# Side-chain swaps in a minibinder against ADP-ribosyl-(dinitrogen reductase) hydrolase

The target was ADP-ribosyl-(dinitrogen reductase) hydrolase, possibly a single domain of it.

Target sequence: MNRNQHPKHMQNLRISEAVLEKLKAKHNVMRREVEQCFENKCGLLLMDDREEHRTDPPTLWFVAPTNAGRLLKIIFIFRDGLVHLRSAYDASAEIQRLYETQAR

Starting binder: SQEEREIEFIERIVNKTLMLILLGQFKHSDYASILQGIIDKPKNEKFKRMVREAKKFSDADSDDKFSALVTLRDGLRKIRDAM

Computed backbone of the complex, before any changes:
Amino acid sequence: MNRNQHPKHMQNLRISEAVLEKLKAKHNVMRREVEQCFENKCGLLLMDDREEHRTDPPTLWFVAPTNAGRLLKIIFIFRDGLVHLRSAYDASAEIQRLYETQAR
Amino acid sequence: SQEEREIEFIERIVNKTLMLILLGQFKHSDYASILQGIIDKPKNEKFKRMVREAKKFSDADSDDKFSALVTLRDGLRKIRDAM
Repeated sequence: MNRNQHPKHMQNLRISEAVLEKLKAKHNVMRREVEQCFENKCGLLLMDDREEHRTDPPTLWFVAPTNAGRLLKIIFIFRDGLVHLRSAYDASAEIQRLYETQAR
Repeated sequence: SQEEREIEFIERIVNKTLMLILLGQFKHSDYASILQGIIDKPKNEKFKRMVREAKKFSDADSDDKFSALVTLRDGLRKIRDAM
């Protein structure tokens, strides 16, 4: 398996060092797990469009499994042709139900 | 209803296009033809206007195309919810 130059990795995913450290320290989430969630996503992207939480560009989120089956909530913005990760953590049962009802 | 099913199918096409953009795998020359193929299906005039608005971004960068498609997808949801 060639891992150095494989085009299958999500090349336009940007995670700042600060965000990556928080993901590891607080949530035990690695960059590869986030990439897998984008690759495995089957549902729609949801927007936080409540008046008090609106952003520009809007913050988007979804729930998807890693290859190991770990369900994560992925939160990001799309800007400058890039996916900028804001957060990623284990999706609670309530978040999973919300996503299943709203993203189908 | 037939119209509701057509709108659901179109939502799937838009969502797939959004994901290709996010993954860096979208061929940007396909944008206009995808939207043109969509506009002829439903008879709903509000839907047709929304697709025409999204088509205005055919020469825009990926940020604007992505935003236009998100707007279109959300509008399709509102039309379906009102049915």

All structures and binding changes described here were predicted by computation, and none was observed in an experiment.

## 1. L22A

Binder L22, on helix 1, lay against target L45, F76, F78 and V83, and its backbone hydrogen-bonded to target N12. With L22A, the modelled interface was essentially unchanged, and the starting design remained the running best.

Alanine kept the backbone bond but gave up the hydrophobic contacts, which suggested that leucine's packing was less important than it looked.

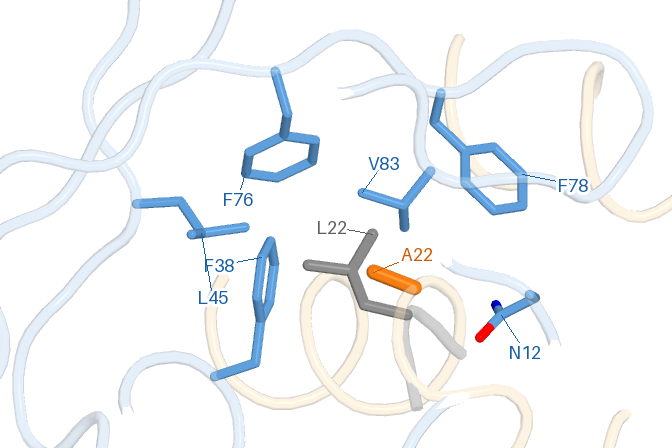
L22A near target N12, F38, L45, F76, F78 and V83, with the old side chain in gray, the new one in orange and target residues in blue. The close-ups each come from a single predicted structure, whose polar contacts are dashed; the discussion ignores those that don't recur across predictions.

## 2. D81L

The swap D81L replaced a helix 4 aspartate that had no lasting contact with the target. The modelled interface improved, and this mutant became the running best.

L81 only grazed target T101 and Q102, while binder R77 gained packing against target L46. These contacts may have helped, as may leucine's greater tendency to form a helix.

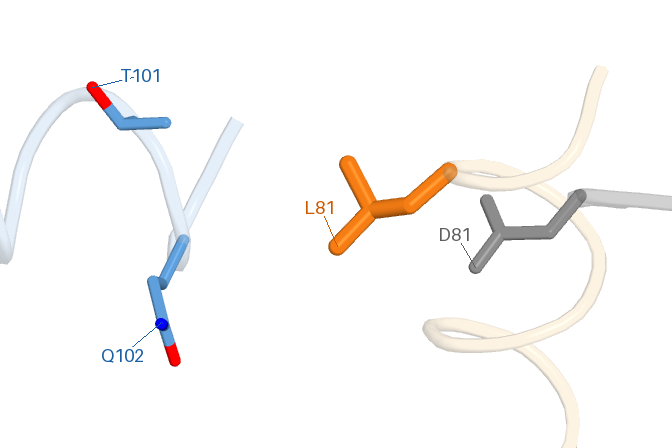
D81L beside target T101 and Q102.

## 3. L22F

In the running best, binder L22 touched target F38, L45, F76, F78 and V83 and made its backbone bond to N12. On swapping it for phenylalanine, the modelled interface deteriorated sharply, and the mutant was dropped.

No reliable bound arrangement emerged. The rigid ring may have fitted this hydrophobic patch poorly, but there were no trustworthy contacts to check that against.

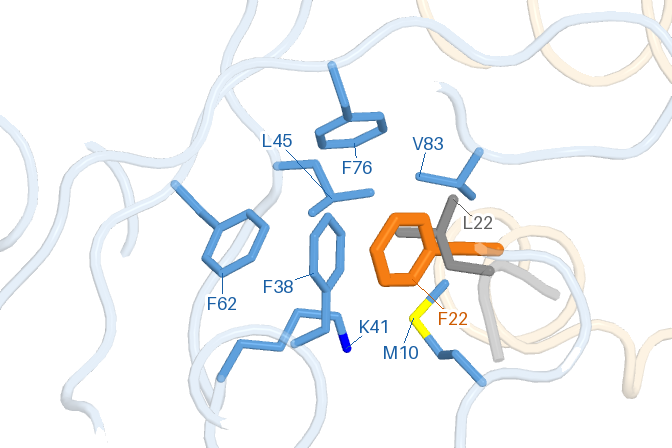
L22F with target M10, F38, K41, L45, F62, F76 and V83.

## 4. L81N

This mutant put asparagine in place of binder L81, which lightly brushed target T101 and Q102. The modelled interface deteriorated, so leucine stayed.

N81 made no persistent contact. Binder V70 also lost target M47 and L60, and binder R77 lost target L46. Aspartate and asparagine are both short, polar and relatively poor helix formers, so leucine's advantage plausibly came from its hydrophobicity or from steadying the end of helix 4.

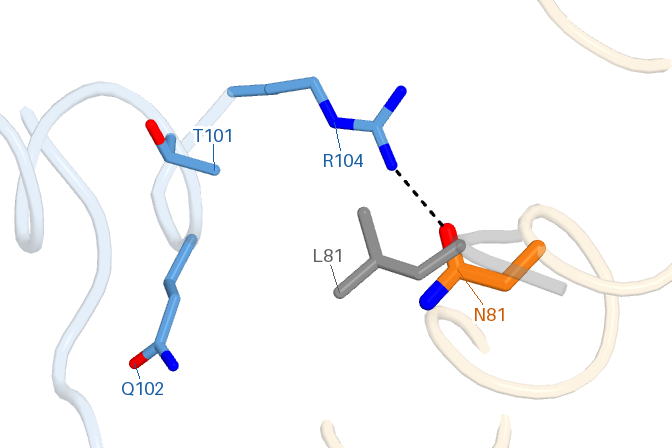
L81N near target T101, Q102 and R104.

## 5. L23E

Binder L23, on helix 1, rested against target M10 and F38. The swap L23E made the modelled interface deteriorate severely and was not kept.

Glutamate formed a salt bridge with target K41 in place of the nonpolar contacts. On helix 4, binder R73 and R77 came away from target L44 and L46, respectively, and binder R80 lost a hydrogen bond to the backbone of target R104. The new charge pair apparently could not make up for these losses.

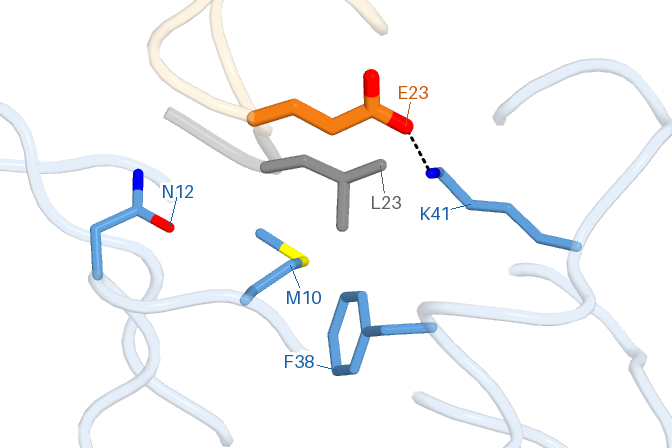
L23E among target M10, N12, F38 and K41.

## 6. L22Y

Tyrosine replaced binder L22 on the patch formed by target F38, L45, F76, F78 and V83. The modelled interface held about level, and the running best kept leucine.

Y22 retained the backbone bond to target N12, lay against F38, K41, L45 and F78, and added a hydrogen bond to the F38 backbone. Since tyrosine is larger than phenylalanine, bulk alone could not explain the L22F result. The extra bond may have offset the cost of fitting a ring here.

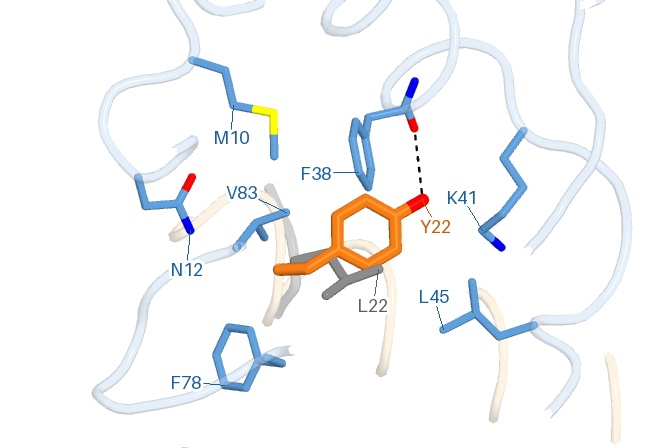
L22Y with target M10, N12, F38, K41, L45, F78 and V83.

## 7. M19N

Binder M19, on helix 1, leaned on target L45. When it became asparagine, the modelled interface improved, and M19N joined D81L in the running best.

N19 sat against target K41 and hydrogen-bonded to both its side chain and its backbone. Binder N15 also gained a bond to that backbone, and binder L23 and F66 picked up target E39 and L45, respectively, although binder N15 and V70 lost some packing. A short amide, able to donate and accept hydrogen bonds, probably suited this loop's polar groups better than methionine did.

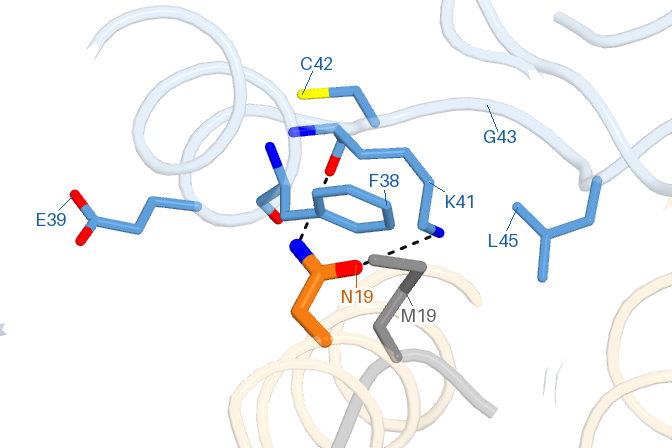
M19N beside target F38, E39, K41, C42, G43 and L45.

## 8. S62I

The swap S62I enlarged a helix 4 serine that only just reached target F78 and G81. It made little difference to the modelled interface and was not carried forward.

Isoleucine settled against target F78. Meanwhile, binder N15 shifted from the backbone of target K41 toward C42, G43 and L44, and binder N19 lost part of its hold on K41. The gains and losses may have cancelled.

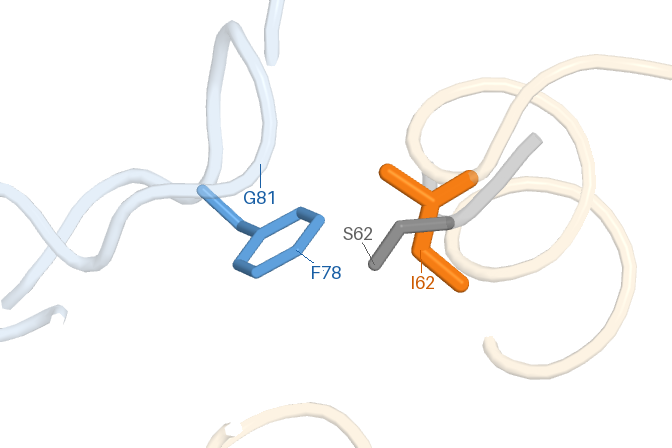
S62I next to target F78 and G81.

## 9. N15Y

Binder N15, on helix 1, hydrogen-bonded to the side chain and backbone of target K41 and touched C42. With tyrosine there, the modelled interface deteriorated greatly, so asparagine was retained.

Y15 bonded to the backbones of target K41, C42 and G43 and pressed against C42 and G43. However, binder N19 lost its backbone bond and packing with K41, and binder L22 lost target F78. The large ring seemed to make its own contacts at its neighbours' expense.

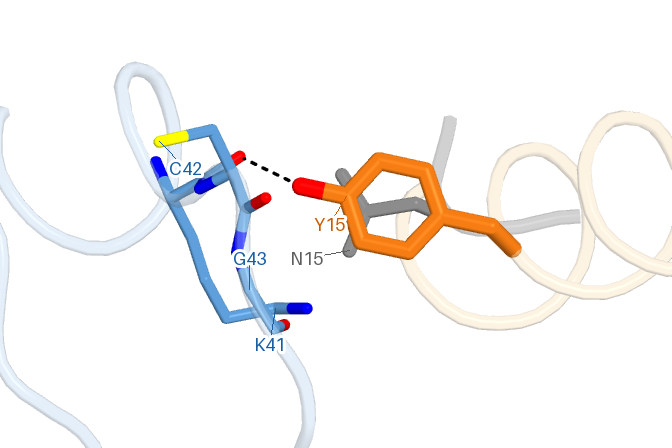
N15Y alongside target K41, C42 and G43.

## 10. I21R

In this mutant, arginine replaced binder I21, a helix 1 residue lying against target F78. A large deterioration of the modelled interface followed, and the swap was discarded.

R21 made only glancing contact with target N12 and F78, and binder N15 and N19 lost hydrogen bonds to target K41. A long, charged side chain was probably a poor substitute for a compact hydrophobic one against the F78 ring.

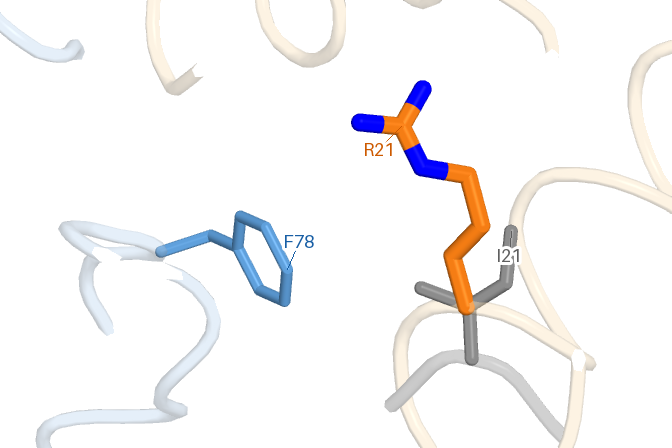
I21R beside target F78.

## 11. L23N

Binder L23, now in contact with target M10, F38 and E39, was swapped for asparagine. The modelled interface deteriorated steeply, leaving the running best as it was.

N23 scarcely reached target M10 and N12, and the binder shifted on the target. Contacts appeared with target L44, L45 and L60, but binder N15 and N19 lost hydrogen bonds to target K41. Together with L23E, this suggested that position 23 needed hydrophobic packing, which neither polar replacement supplied.

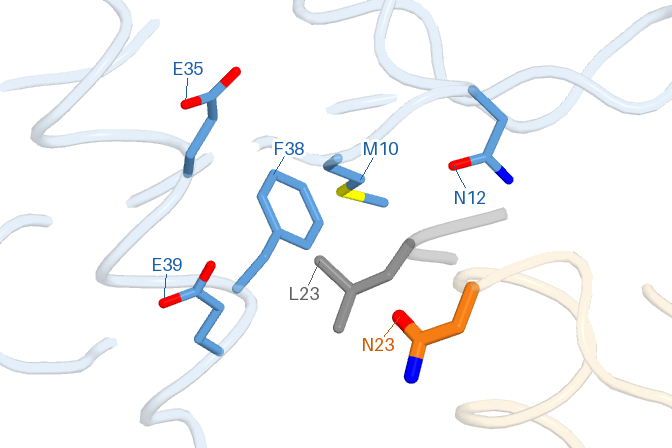
L23N near target M10, N12, E35, F38 and E39.

## 12. F66N

From helix 4, binder F66 reached target L45, L60 and F78. After the swap F66N, the modelled interface deteriorated drastically, and phenylalanine was kept.

The mutant could not be placed on the target with confidence. A small polar amide presumably could not cover the nonpolar surface that the ring had buried.

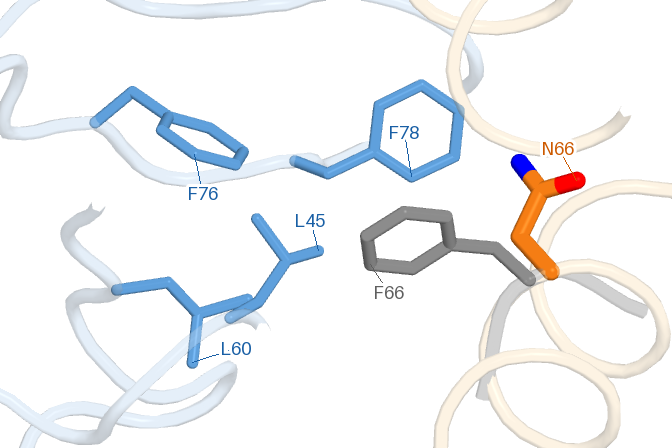
F66N laid onto the earlier design's pose, with target L45, L60, F76 and F78.

## 13. L22F

The swap L22F was made again, now with M19N present and binder L22 touching target F38, F76, F78 and V83. Here too the modelled interface deteriorated sharply, and leucine stayed.

This time contacts could be read: F22 kept the backbone bond to target N12 and met F38, K41, L45, F78 and V83. Binder N15 and N19 both lost their bonds to the target K41 backbone. The ring may have disturbed that loop without offering tyrosine's compensating hydrogen bond.

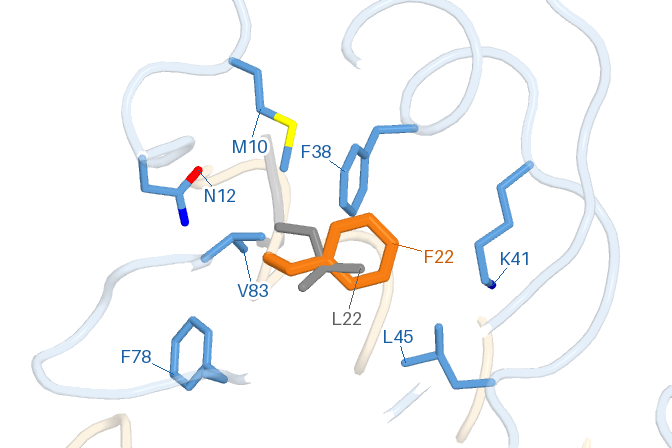
L22F among target M10, N12, F38, K41, L45, F78 and V83.

## 14. D74L

Binder D74, on helix 4, skimmed target L44. Swapping it for leucine left the modelled interface much as before, so the running best kept aspartate.

L74 made only marginal contact with target L45, while binder N15 traded its bond to the backbone of target K41 for bonds to C42 and G43. The leucine probably buried too little surface to matter.

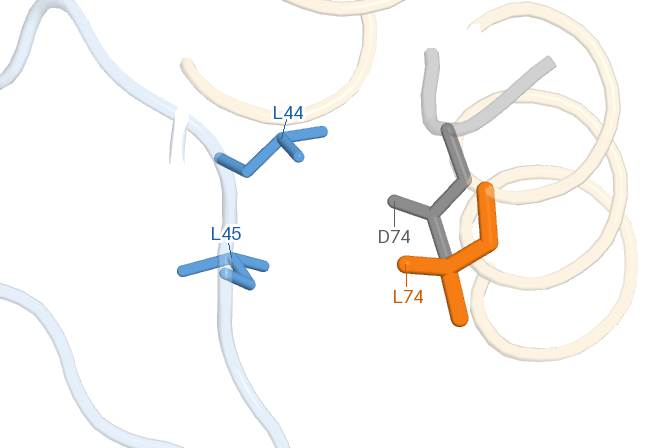
D74L near target L44 and L45.

## 15. R73Q

Glutamine took the place of binder R73, a helix 4 residue resting on target L44. This improved the modelled interface, and R73Q entered the running best alongside D81L and M19N.

Q73 kept the L44 contact and added a hydrogen bond to the backbone of target L45. Binder N15 moved from the target K41 backbone to C42, G43 and L44, while binder N19 and L22 lost some packing. A similar N15 shift had accompanied S62I without benefit, so the shorter, neutral side chain and its new bond were the likelier explanation.

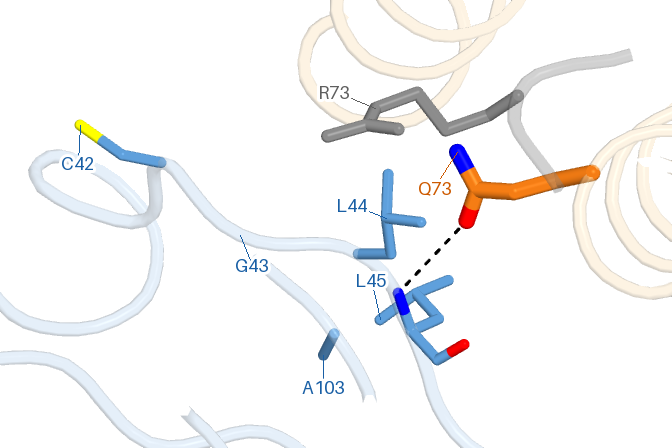
R73Q with target C42, G43, L44, L45 and A103.

## 16. D74F

Binder D74, which now lay against target M47, was changed to phenylalanine. The modelled interface showed no clear change, and the swap was set aside.

F74 spread across target L45, L46, M47 and L60. However, binder V70 lost target M47, and binder R77 lost target L46 and its bond to the Q102 backbone. The ring appeared mostly to take over surface that its neighbours had already covered.

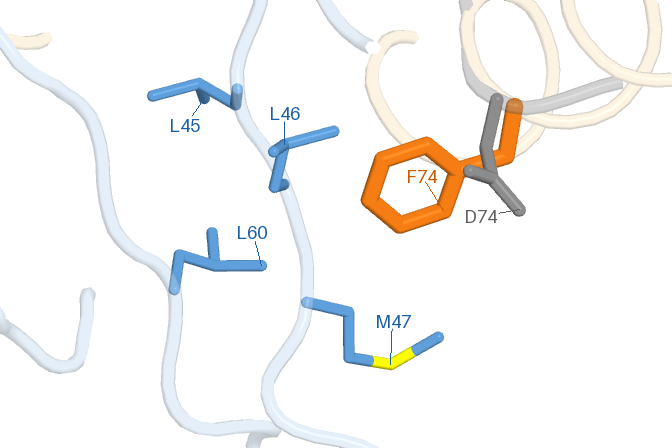
D74F beside target L45, L46, M47 and L60.

## 17. E4L

The swap E4L altered a glutamate near the start of helix 1 that had no regular partner on the target. The modelled interface stayed about the same, and glutamate was retained.

Leucine found no partner either, so the position was probably too remote to contribute.

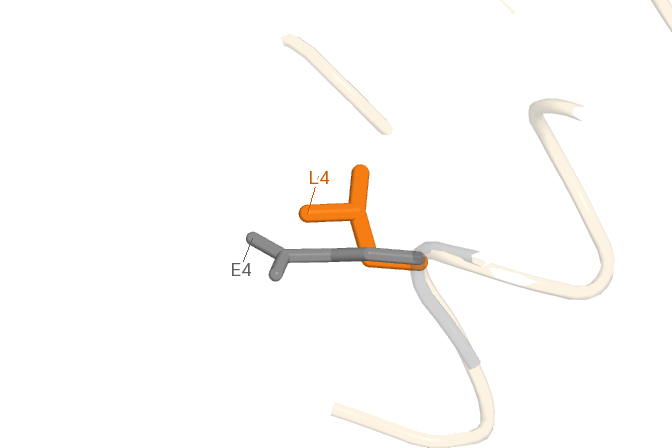
E4L, with no target residue close enough to be drawn.

## 18. L22M

Methionine replaced binder L22, which touched target F38, L45, F76 and V83 and bonded through its backbone to N12. No appreciable change in the modelled interface resulted, and the running best stood.

M22 kept those hydrophobic partners and added target K41, but lost the N12 bond. Binder E11, L23 and F66 gained packing with target L44, M10 and F76, respectively. The flexible chain seemed to adapt to the patch without any net advantage.

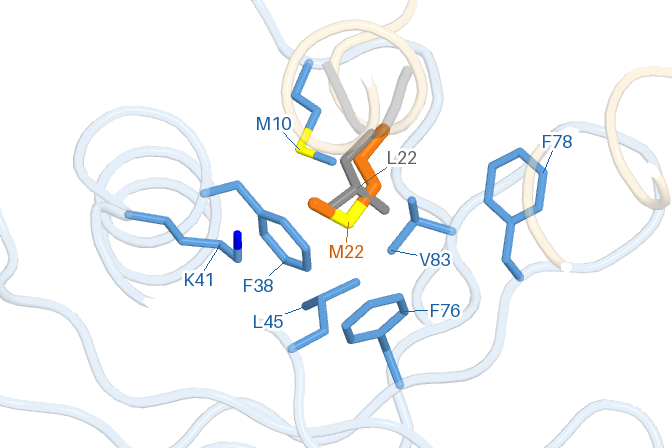
L22M among target M10, F38, K41, L45, F76, F78 and V83.

## 19. E11L

Binder E11, on helix 1, made faint contact with target L44. With E11L, the modelled interface neither improved nor deteriorated noticeably, and the swap was not adopted.

L11 sat more fully against target L44. The contacts did not explain why this brought no benefit.

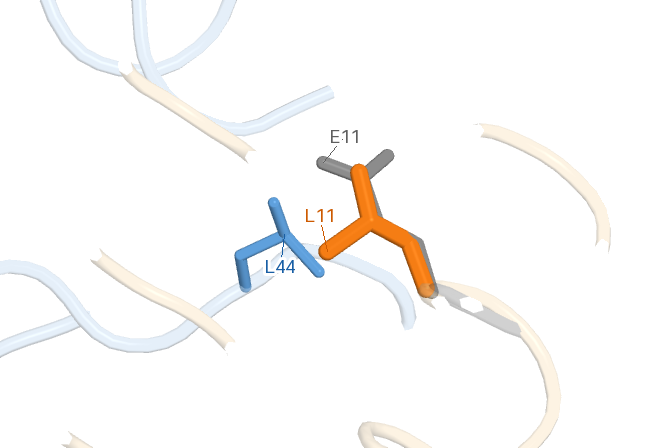
E11L next to target L44.

## The best design and what the predictions favored

The best design carried M19N, R73Q and D81L, and its confidently modelled interface was greatly improved over that of the starting binder.

Final binder: SQEEREIEFIERIVNKTLNLILLGQFKHSDYASILQGIIDKPKNEKFKRMVREAKKFSDADSDDKFSALVTLQDGLRKIRLAM

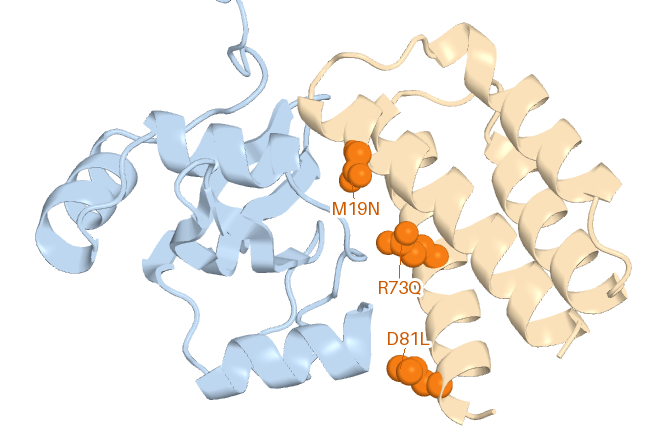
The whole final complex, with the target in pale blue, the binder in pale orange and the side chains changed by M19N, R73Q and D81L as orange spheres.

The predictions favored hydrophobic side chains at the heart of the interface: binder I21 against target F78, binder L23 against target F38 and E39, and binder F66 across target L45, L60 and F78. Binder position 22 was more permissive, with alanine, methionine and tyrosine each roughly matching leucine. At position 81, near target Q102, leucine was preferred to aspartate or asparagine.

Along the target loop from K41 to L45, the predictions favored neutral amides at binder positions 15, 19 and 73. In the final model, N15 and N19 hydrogen-bonded to target K41, while N15 and Q73 bonded to the loop's backbone. Binder D63, V70 and R77 also contacted the target but were never varied, so their preferences remained unknown.

Extra hydrophobic surface at binder positions 4, 11, 62 and 74 brought no predicted gain. The swaps to avoid, according to the predictions, were polar or charged replacements like those tried at 21, 23 and 66, tyrosine at 15, and phenylalanine at 22.